Mutating a nanobody against a GIY-YIG nuclease family protein

The target is a GIY-YIG nuclease family protein from Alphaproteobacteria.

Target sequence: MVRTFHVYILTSVNRNVMYVGVTNNLENRLAEHRSGKGSAFTRRYQVHTLVHAEEYQYIEDAIAREKEIKGWRRSKKDALIEVTNPSWADLFETMVVIDPSLRSG

Starting nanobody, numbered sequentially along the chain: QVQLAETGGGLVQPGGARTLSCAASESIFKMYAMGWYRQAPGKPRELVAEISVVGILKYGDSLKGRFTISRDNAANTVNLQMNNLAPEDTALYYCNARRDKSYSGDQYWGQGTQVTVSS

Computed backbone of the complex, before any changes:
Amino acid sequence: MVRTFHVYILTSVNRNVMYVGVTNNLENRLAEHRSGKGSAFTRRYQVHTLVHAEEYQYIEDAIAREKEIKGWRRSKKDALIEVTNPSWADLFETMVVIDPSLRSG
Amino acid sequence: QVQLAETGGGLVQPGGARTLSCAASESIFKMYAMGWYRQAPGKPRELVAEISVVGILKYGDSLKGRFTISRDNAANTVNLQMNNLAPEDTALYYCNARRDKSYSGDQYWGQGTQVTVSS
Repeated sequence: MVRTFHVYILTSVNRNVMYVGVTNNLENRLAEHRSGKGSAFTRRYQVHTLVHAEEYQYIEDAIAREKEIKGWRRSKKDALIEVTNPSWADLFETMVVIDPSLRSG
Repeated sequence: QVQLAETGGGLVQPGGARTLSCAASESIFKMYAMGWYRQAPGKPRELVAEISVVGILKYGDSLKGRFTISRDNAANTVNLQMNNLAPEDTALYYCNARRDKSYSGDQYWGQGTQVTVSS
């Protein structure tokens, strides 16, 4: 059984609030955040838009990357996102197009 | 018919930088994860970097943050920025397009572009 880990960045719709996380199941974790069952922080601030994701084979690498990104100034986080996602599109919407079952949970 | 066109290879001094580009058709970009692999003489081919159709990034274990992949959907290119190059980065670099893991496994390879890092 091959496990993968993701480091991801969520924003509020207006981009004012960011959440950086790590998970072993990105799809389930996104569903939790969008349904209000994620963290108290993401629920309070409506932080649901997936703007960036990186895949890792080893949890140690994912945790290290999460800590690195969390330590950056906002402008550096913005630059990271904009390299691959200059429109700040919600990557989850593309995931749902590819796999419609993600919409119904 | 092959629709992957690699550019940017060549001779580079140690510590130098180089950008590889791979052009593909719009249909490839819509349905395929795009990436770079490399193969040095006598070594197995290894993943350098990949970006999925969704935009999820994956980097090879040996690169230590020196390489960055990006996808330019307007130009239909995937680009590999390589920094602080060393002789061990000398290899034939291949562009790869493969079906996202949601679909069964067609893939395409470019012919490869040589990057040589020498003093």

All structures and changes in binding described here come from computation, and none has been measured.

The first step mutates glycine 55 to proline in the binder's CDR2 loop, where the glycine only grazes the target's Ala53 and Leu91. With proline here, affinity is predicted to rise. Pro55 rests against Leu91, on a target helix, although the binder's Val54 loses contact with the target's Thr94. The ring probably helps by covering a hydrophobic side chain and stiffening the loop. This variant becomes the parent sequence, the best so far and the basis for further mutations.

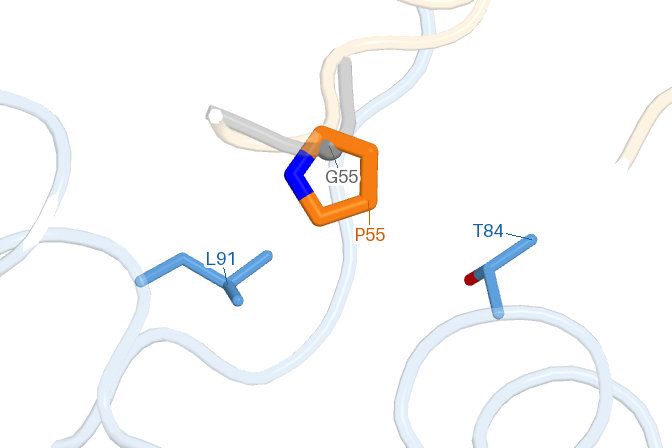
Glycine 55 to proline near the target's Thr84 and Leu91, with the old residue in gray, the new in orange and target residues in blue. Only one of the repeated predictions is pictured each time, with dashes for its possible hydrogen bonds; some don't hold up in repeat predictions, and the text doesn't count them.

The next step combines valine 53 to serine with valine 54 to isoleucine. Val53 lies against the target's Ile98, and Val54 against its Leu91 and Met95. The pair likely disfavors complex formation and is dropped. Ser53 only brushes Thr94 and Ile98, while Ile54 meets Met95 and Ile98 but leaves Leu91. A small polar side chain may cover this greasy helical surface poorly, though either mutation could be responsible.

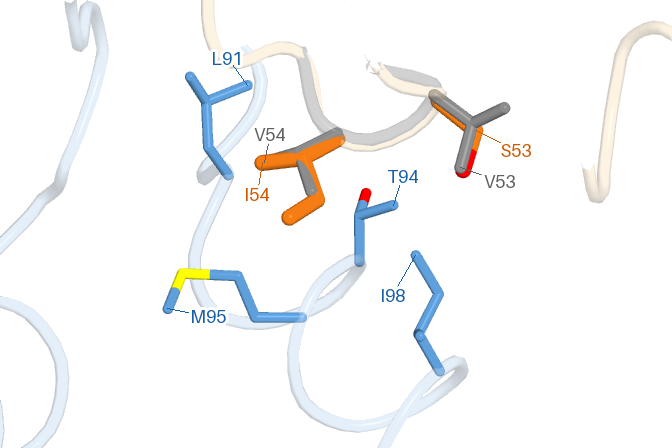
Valine 53 to serine and valine 54 to isoleucine, with the target's Leu91, Thr94, Met95 and Ile98.

Isoleucine 56 to proline changes a binder residue that sits against Ala53, in a target strand. Predicted binding is far weaker than for the parent sequence, which stays. The variant has no reliable placement on the target. Its neighbor Leu57 normally hydrogen-bonds to that strand through the backbone, and proline, with its restricted geometry and missing amide hydrogen, may distort the pairing.

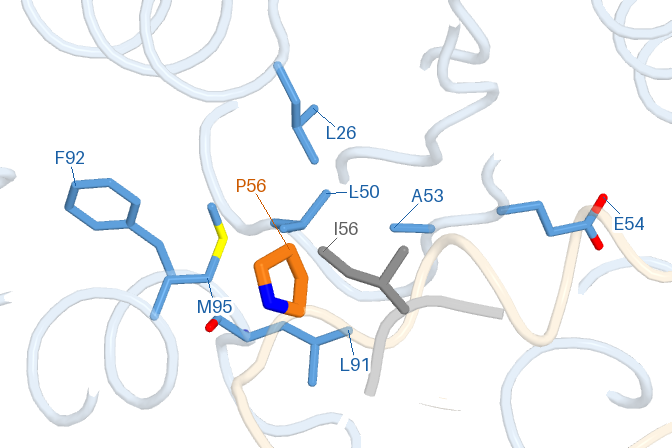
Isoleucine 56 to proline, overlaid on the parent's pose, with target residues including Ala53, Glu54, Leu91 and Met95.

Lysine 58 to glutamate reverses the charge of a binder residue that forms a salt bridge with the target's Glu55. According to the prediction, this variant binds far worse than the parent sequence, and it is set aside. No dependable complex emerges. Repulsion between Glu58 and the target's carboxylate is a plausible cause.

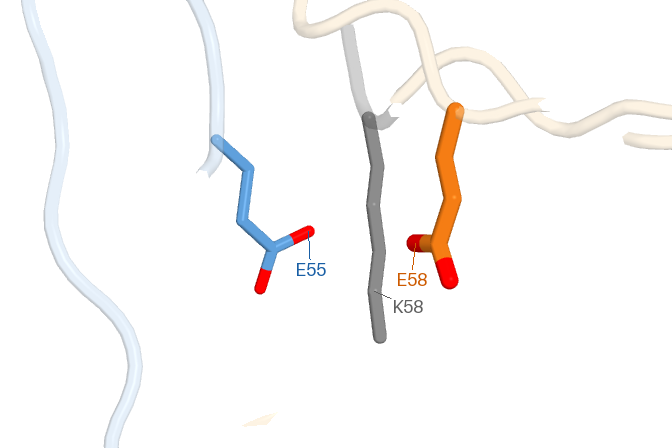
Lysine 58 to glutamate beside the target's Glu55.

Isoleucine 51 to methionine comes together with proline 55 to leucine. Ile51 contacts the target's Thr84, and Pro55 its Leu91. Against the parent sequence, the pair is predicted to make a poorer binder and is not kept. Met51 retains Thr84, and Leu55 reaches Asn85 as well as Leu91. The binder's Arg71 gains a backbone hydrogen bond to the target's Val83 and contact with Thr84, while Val54 trades Leu91 for Thr94. These contacts do not explain the decline; losing proline's rigidity is one possibility.

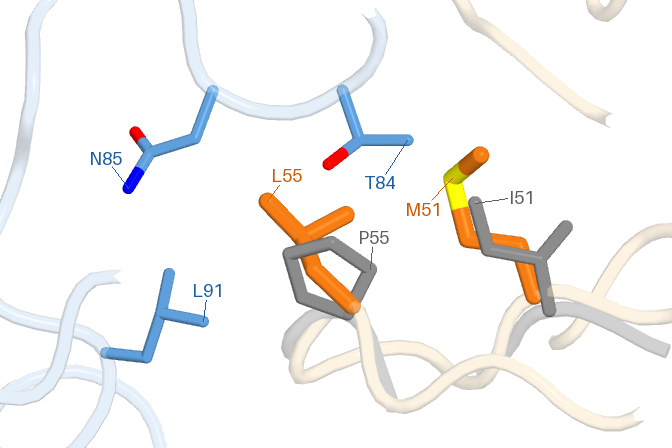
Isoleucine 51 to methionine and proline 55 to leucine, with the target's Thr84, Asn85 and Leu91.

Isoleucine 51 to valine and lysine 58 to leucine alter the residues that meet the target's Thr84 and Glu55, respectively. The variant's computed affinity is lower, so the parent sequence stands. The shorter Val51 has no consistent contact with the target, and Leu58 lies against Glu55 with no charge to complement it. Either loss could matter.

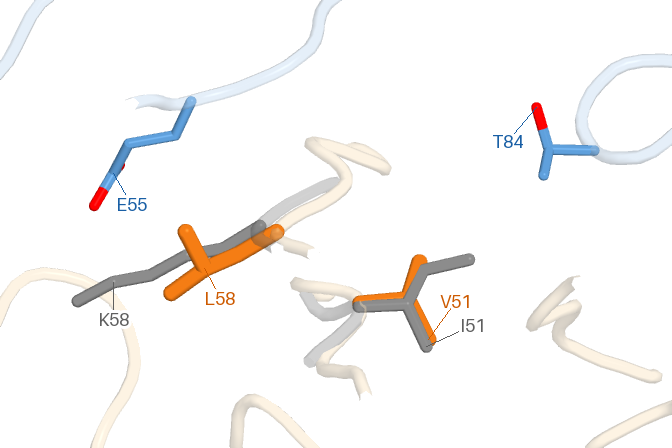
Isoleucine 51 to valine and lysine 58 to leucine, with the target's Glu55 and Thr84.

Lysine 58 to arginine again changes the salt-bridge partner of the target's Glu55. Should the binder carry arginine, its affinity is expected to hold roughly steady, and the parent sequence keeps lysine. Arg58 leans on Glu55 without forming the bridge. This suggests that a positive charge nearby serves about as well as the specific ion pair.

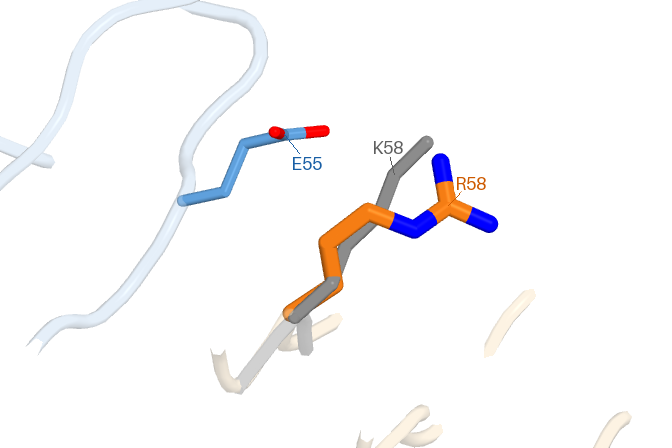
Lysine 58 to arginine beside the target's Glu55.

The following step pairs isoleucine 51 to histidine with leucine 57 to arginine. Ile51 touches the target's Thr84. Leu57 contacts Glu54 and Thr84, and its backbone hydrogen-bonds to the backbone of the target's Ala53 and Glu55. The pair likely disfavors complex formation strongly and is discarded. The model cannot settle on a binding position. Both mutations put polar groups where aliphatic side chains met Thr84, which may be costly, but their effects cannot be separated.

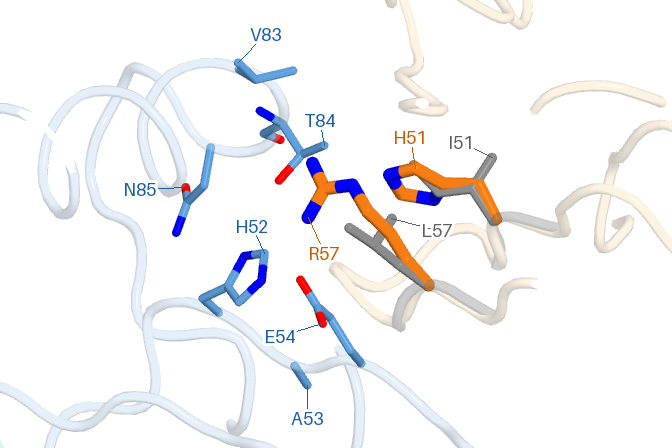
Isoleucine 51 to histidine and leucine 57 to arginine, overlaid on the parent's pose, with target residues including Ala53, Glu54 and Thr84.

Valine 53 to tyrosine is tried with tyrosine 59 to phenylalanine. Val53 rests on the target's Ile98, while Tyr59 hardly reaches its Glu55. Compared with the parent sequence, predicted binding is stronger, and both mutations carry forward. Tyr53 lies across Thr94 and Ile98, whereas Phe59 only skims Glu54. Broader coverage of the helix by an aromatic ring is an appealing explanation, though the gain belongs to the pair.

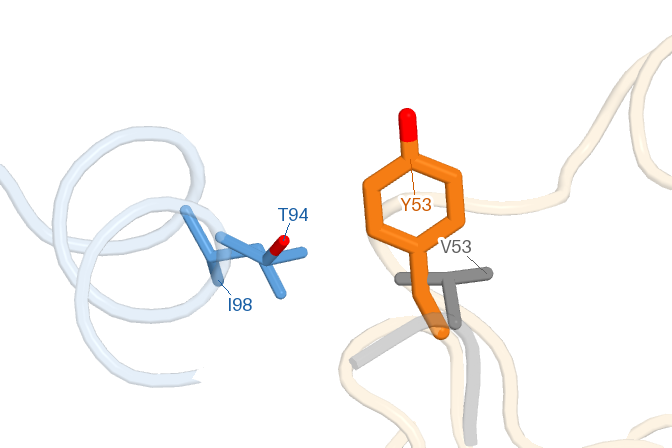
Valine 53 to tyrosine with the target's Thr94 and Ile98.

Valine 54 to leucine lengthens the binder side chain that sits against the target's Leu91 and Met95. According to the prediction, the variant binds far worse than the parent sequence, so valine stays. No trustworthy pose is found. Since the earlier variant containing Ile54 also lost ground, this site may have little room for anything larger than valine.

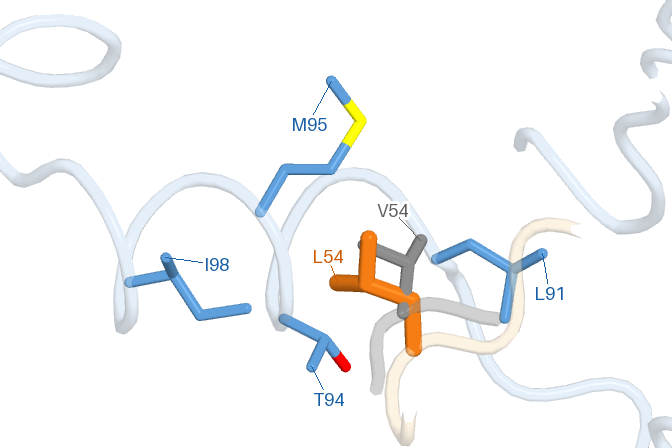
Valine 54 to leucine with the target's Leu91, Thr94, Met95 and Ile98.

Lysine 30 to arginine, in CDR1, accompanies leucine 57 to isoleucine. Lys30 only grazes the target's Val97 and Ile98; Leu57 bonds to the target strand and touches Glu54 and Thr84. The pair is predicted to make a better binder, and it becomes the parent sequence. Arg30 is just as peripheral as the lysine, and Ile57 keeps the backbone bonds and Thr84 but gives up Glu54. The contacts show no clear gain. Isoleucine's preference for an extended backbone could favor strand pairing, though neither mutation is tested alone.

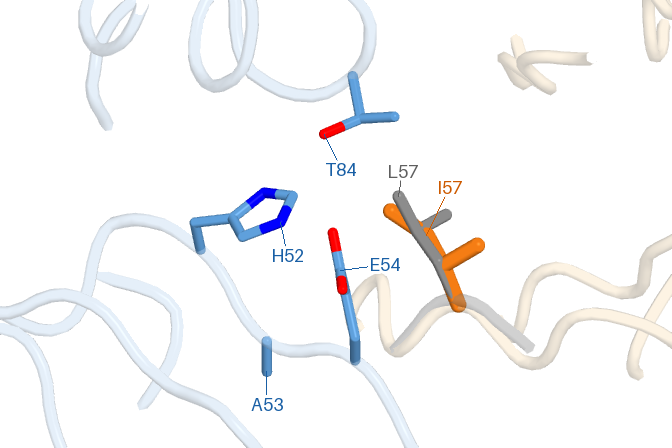
Leucine 57 to isoleucine with the target's His52, Ala53, Glu54 and Thr84.

Isoleucine 57 to glutamate puts a charge on the residue that bonds to the target's Ala53 and Glu55 and rests on its Thr84. Computed affinity is far lower, and the parent sequence is unchanged. The variant finds no convincing position. A carboxylate here would probably be partly shielded from water, close to an already acidic strand.

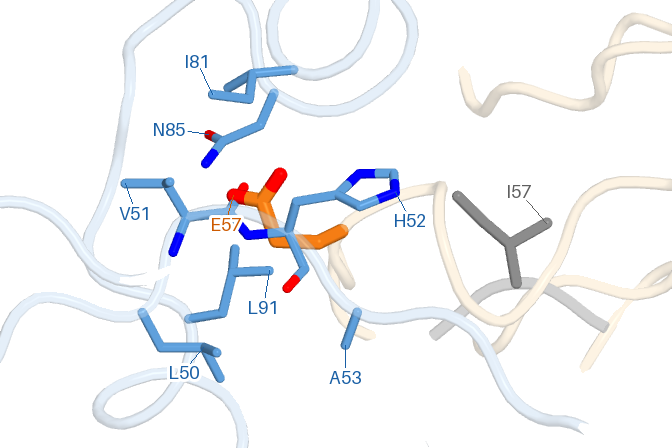
Isoleucine 57 to glutamate, overlaid on the parent's pose, with target residues including His52, Ala53, Ile81 and Leu91.

Tyrosine 53 to valine is combined with proline 55 to leucine. Tyr53 covers the target's Thr94 and Ile98, and Pro55 its Leu91. Should the binder carry both, its affinity is expected to fall sharply, so neither is kept. Val53 makes only glancing contact with Thr94 and Ile98, while Leu55 again touches Asn85 and Leu91. Thinner coverage of the helix and a looser loop may both contribute.

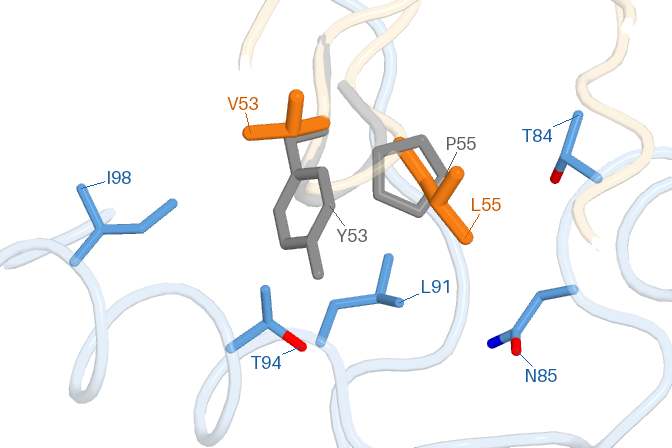
Tyrosine 53 to valine and proline 55 to leucine, with the target's Thr84, Asn85, Leu91, Thr94 and Ile98.

Isoleucine 57 to asparagine places a neutral polar group on the residue that pairs with the target strand and touches Thr84. This mutation likely disfavors complex formation to a large degree and is dropped. The prediction yields no credible arrangement. Charge alone therefore seems not to explain the glutamate result; the position appears to need a nonpolar side chain.

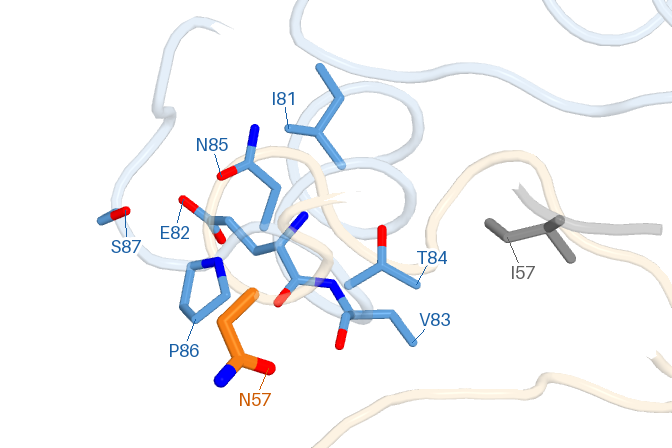
Isoleucine 57 to asparagine, overlaid on the parent's pose, with the target's Ile81 through Ser87.

Arginine 30 to leucine comes with isoleucine 57 to phenylalanine. Arg30 brushes the target's Val97 and Ile98, while Ile57 holds the strand and Thr84. Relative to the parent sequence, which remains, modelled binding is far weaker. The binder cannot be placed with confidence. Position 57 is much more closely involved in the interface and is the likelier cause, but this pair cannot establish that.

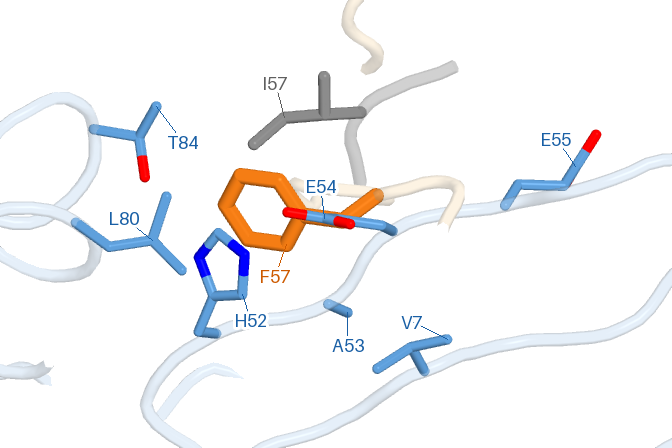
Isoleucine 57 to phenylalanine, overlaid on the parent's pose, with target residues including His52 through Glu55, Leu80 and Thr84.

Phenylalanine 59 to leucine removes a ring that, in the current parent sequence, lies against the target's Glu54. According to the prediction, the variant binds worse, so phenylalanine stays. Leu59 only skims the target's Glu55 and Tyr56. The flat ring probably covers the carbon stem of Glu54 in a way that leucine cannot.

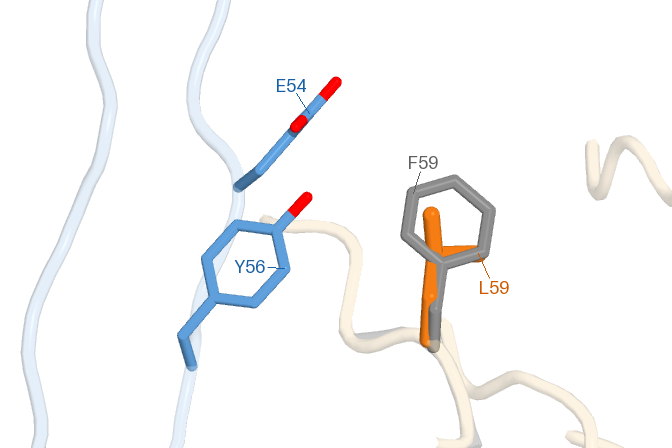
Phenylalanine 59 to leucine with the target's Glu54 and Tyr56.

Isoleucine 51 to histidine is now paired with lysine 58 to tyrosine. Ile51 contacts the target's Thr84, and Lys58 by this point only grazes its Glu55. Against the parent sequence, the pair is predicted to make a much poorer binder and is left behind. No reliable complex is obtained. Both variants containing His51 behave this way, which casts suspicion on it, although losing the positive charge at 58 may also count.

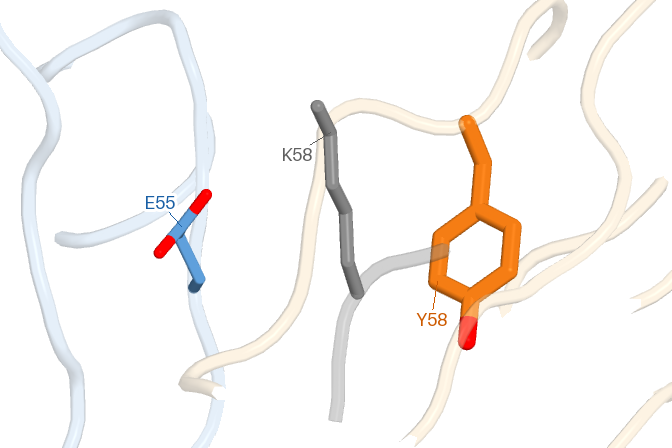
Lysine 58 to tyrosine, overlaid on the parent's pose, with the target's Glu55.

Isoleucine 57 to phenylalanine is next tested alone, replacing the side chain that meets the target's Thr84 beside the strand pairing. Predicted affinity is far lower than that of the parent sequence, and isoleucine stays. Again there is no dependable pose, so Phe57 is enough to cause the loss without Leu30. Being hydrophobic is apparently insufficient: the ring may be too bulky to let the backbones meet.

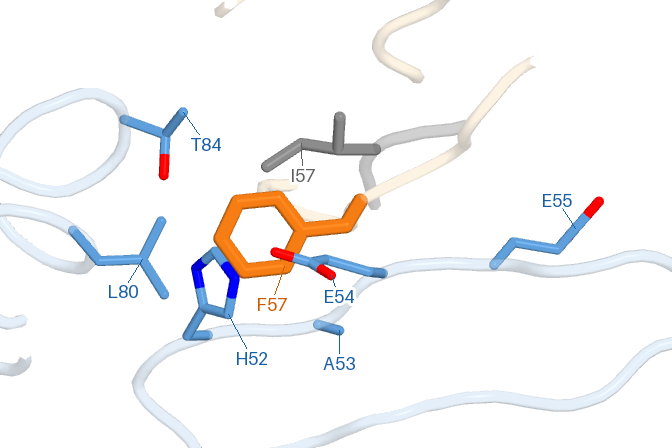
Isoleucine 57 to phenylalanine, overlaid on the parent's pose, with the target's His52 through Glu55, Leu80 and Thr84.

Tyrosine 53 to serine is combined with phenylalanine 59 to tyrosine. Tyr53 rests on the target's Thr94 and Ile98, and Phe59 on its Glu54. With both mutations, affinity is expected to drop steeply, and the parent sequence is retained. Ser53 scarcely reaches the helix, and Tyr59 makes no lasting target contact. The loss of packing at both positions probably accounts for the result, in unknown proportions.

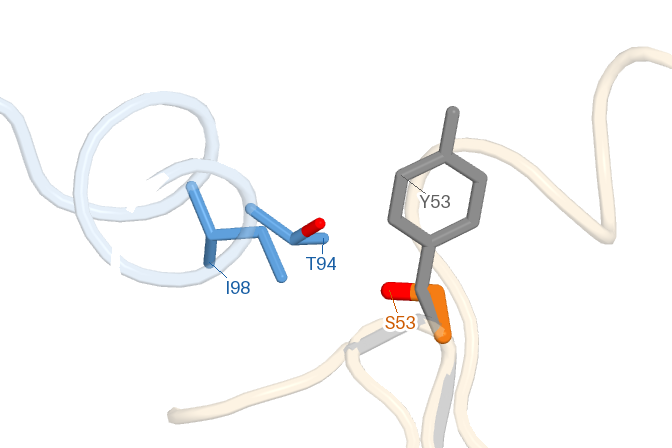
Tyrosine 53 to serine with the target's Thr94 and Ile98.

The best design overall carries lysine 30 to arginine, valine 53 to tyrosine, glycine 55 to proline, leucine 57 to isoleucine and tyrosine 59 to phenylalanine. It is predicted to bind far better than the starting nanobody, with a confidently modelled interface.

Final sequence: QVQLAETGGGLVQPGGARTLSCAASESIFRMYAMGWYRQAPGKPRELVAEISYVPIIKFGDSLKGRFTISRDNAANTVNLQMNNLAPEDTALYYCNARRDKSYSGDQYWGQGTQVTVSS

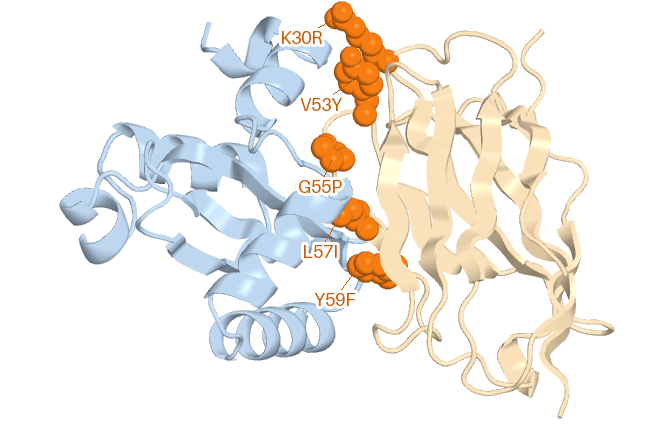
The whole final complex, with the target in pale blue, the binder in pale orange and side chains that differ from the start as orange spheres.

The predictions favor a binder whose CDR2 pairs with a target strand while covering the neighboring helices. Binder position 57 makes the backbone hydrogen bonds to the target's Ala53 and Glu55, and needs a moderately sized aliphatic side chain against Thr84, with isoleucine in the best design and leucine also workable. Beside it, Ile56 and Phe59 lie along the target's Ala53 and Glu54. Position 58 does best with lysine or arginine near the target's Glu55, even without a persistent salt bridge. On the helices, the favored binder residues are Ile51 against Thr84, a compact Val54 against Leu91 and Met95, Pro55 against Leu91, and Tyr53 across Thr94 and Ile98. Support for Ile51 and Tyr53 comes only from paired mutations, and any benefit from Arg30 is unresolved.

The predictions argue against glutamate, asparagine or phenylalanine at binder position 57, proline at 56, a negative charge at 58, and leucine at 54 or 59. With less certainty, they also disfavor serine at 53, leucine at 55 and histidine at 51. Throughout, they reward nonpolar side chains of the right size that leave the strand pairing undisturbed.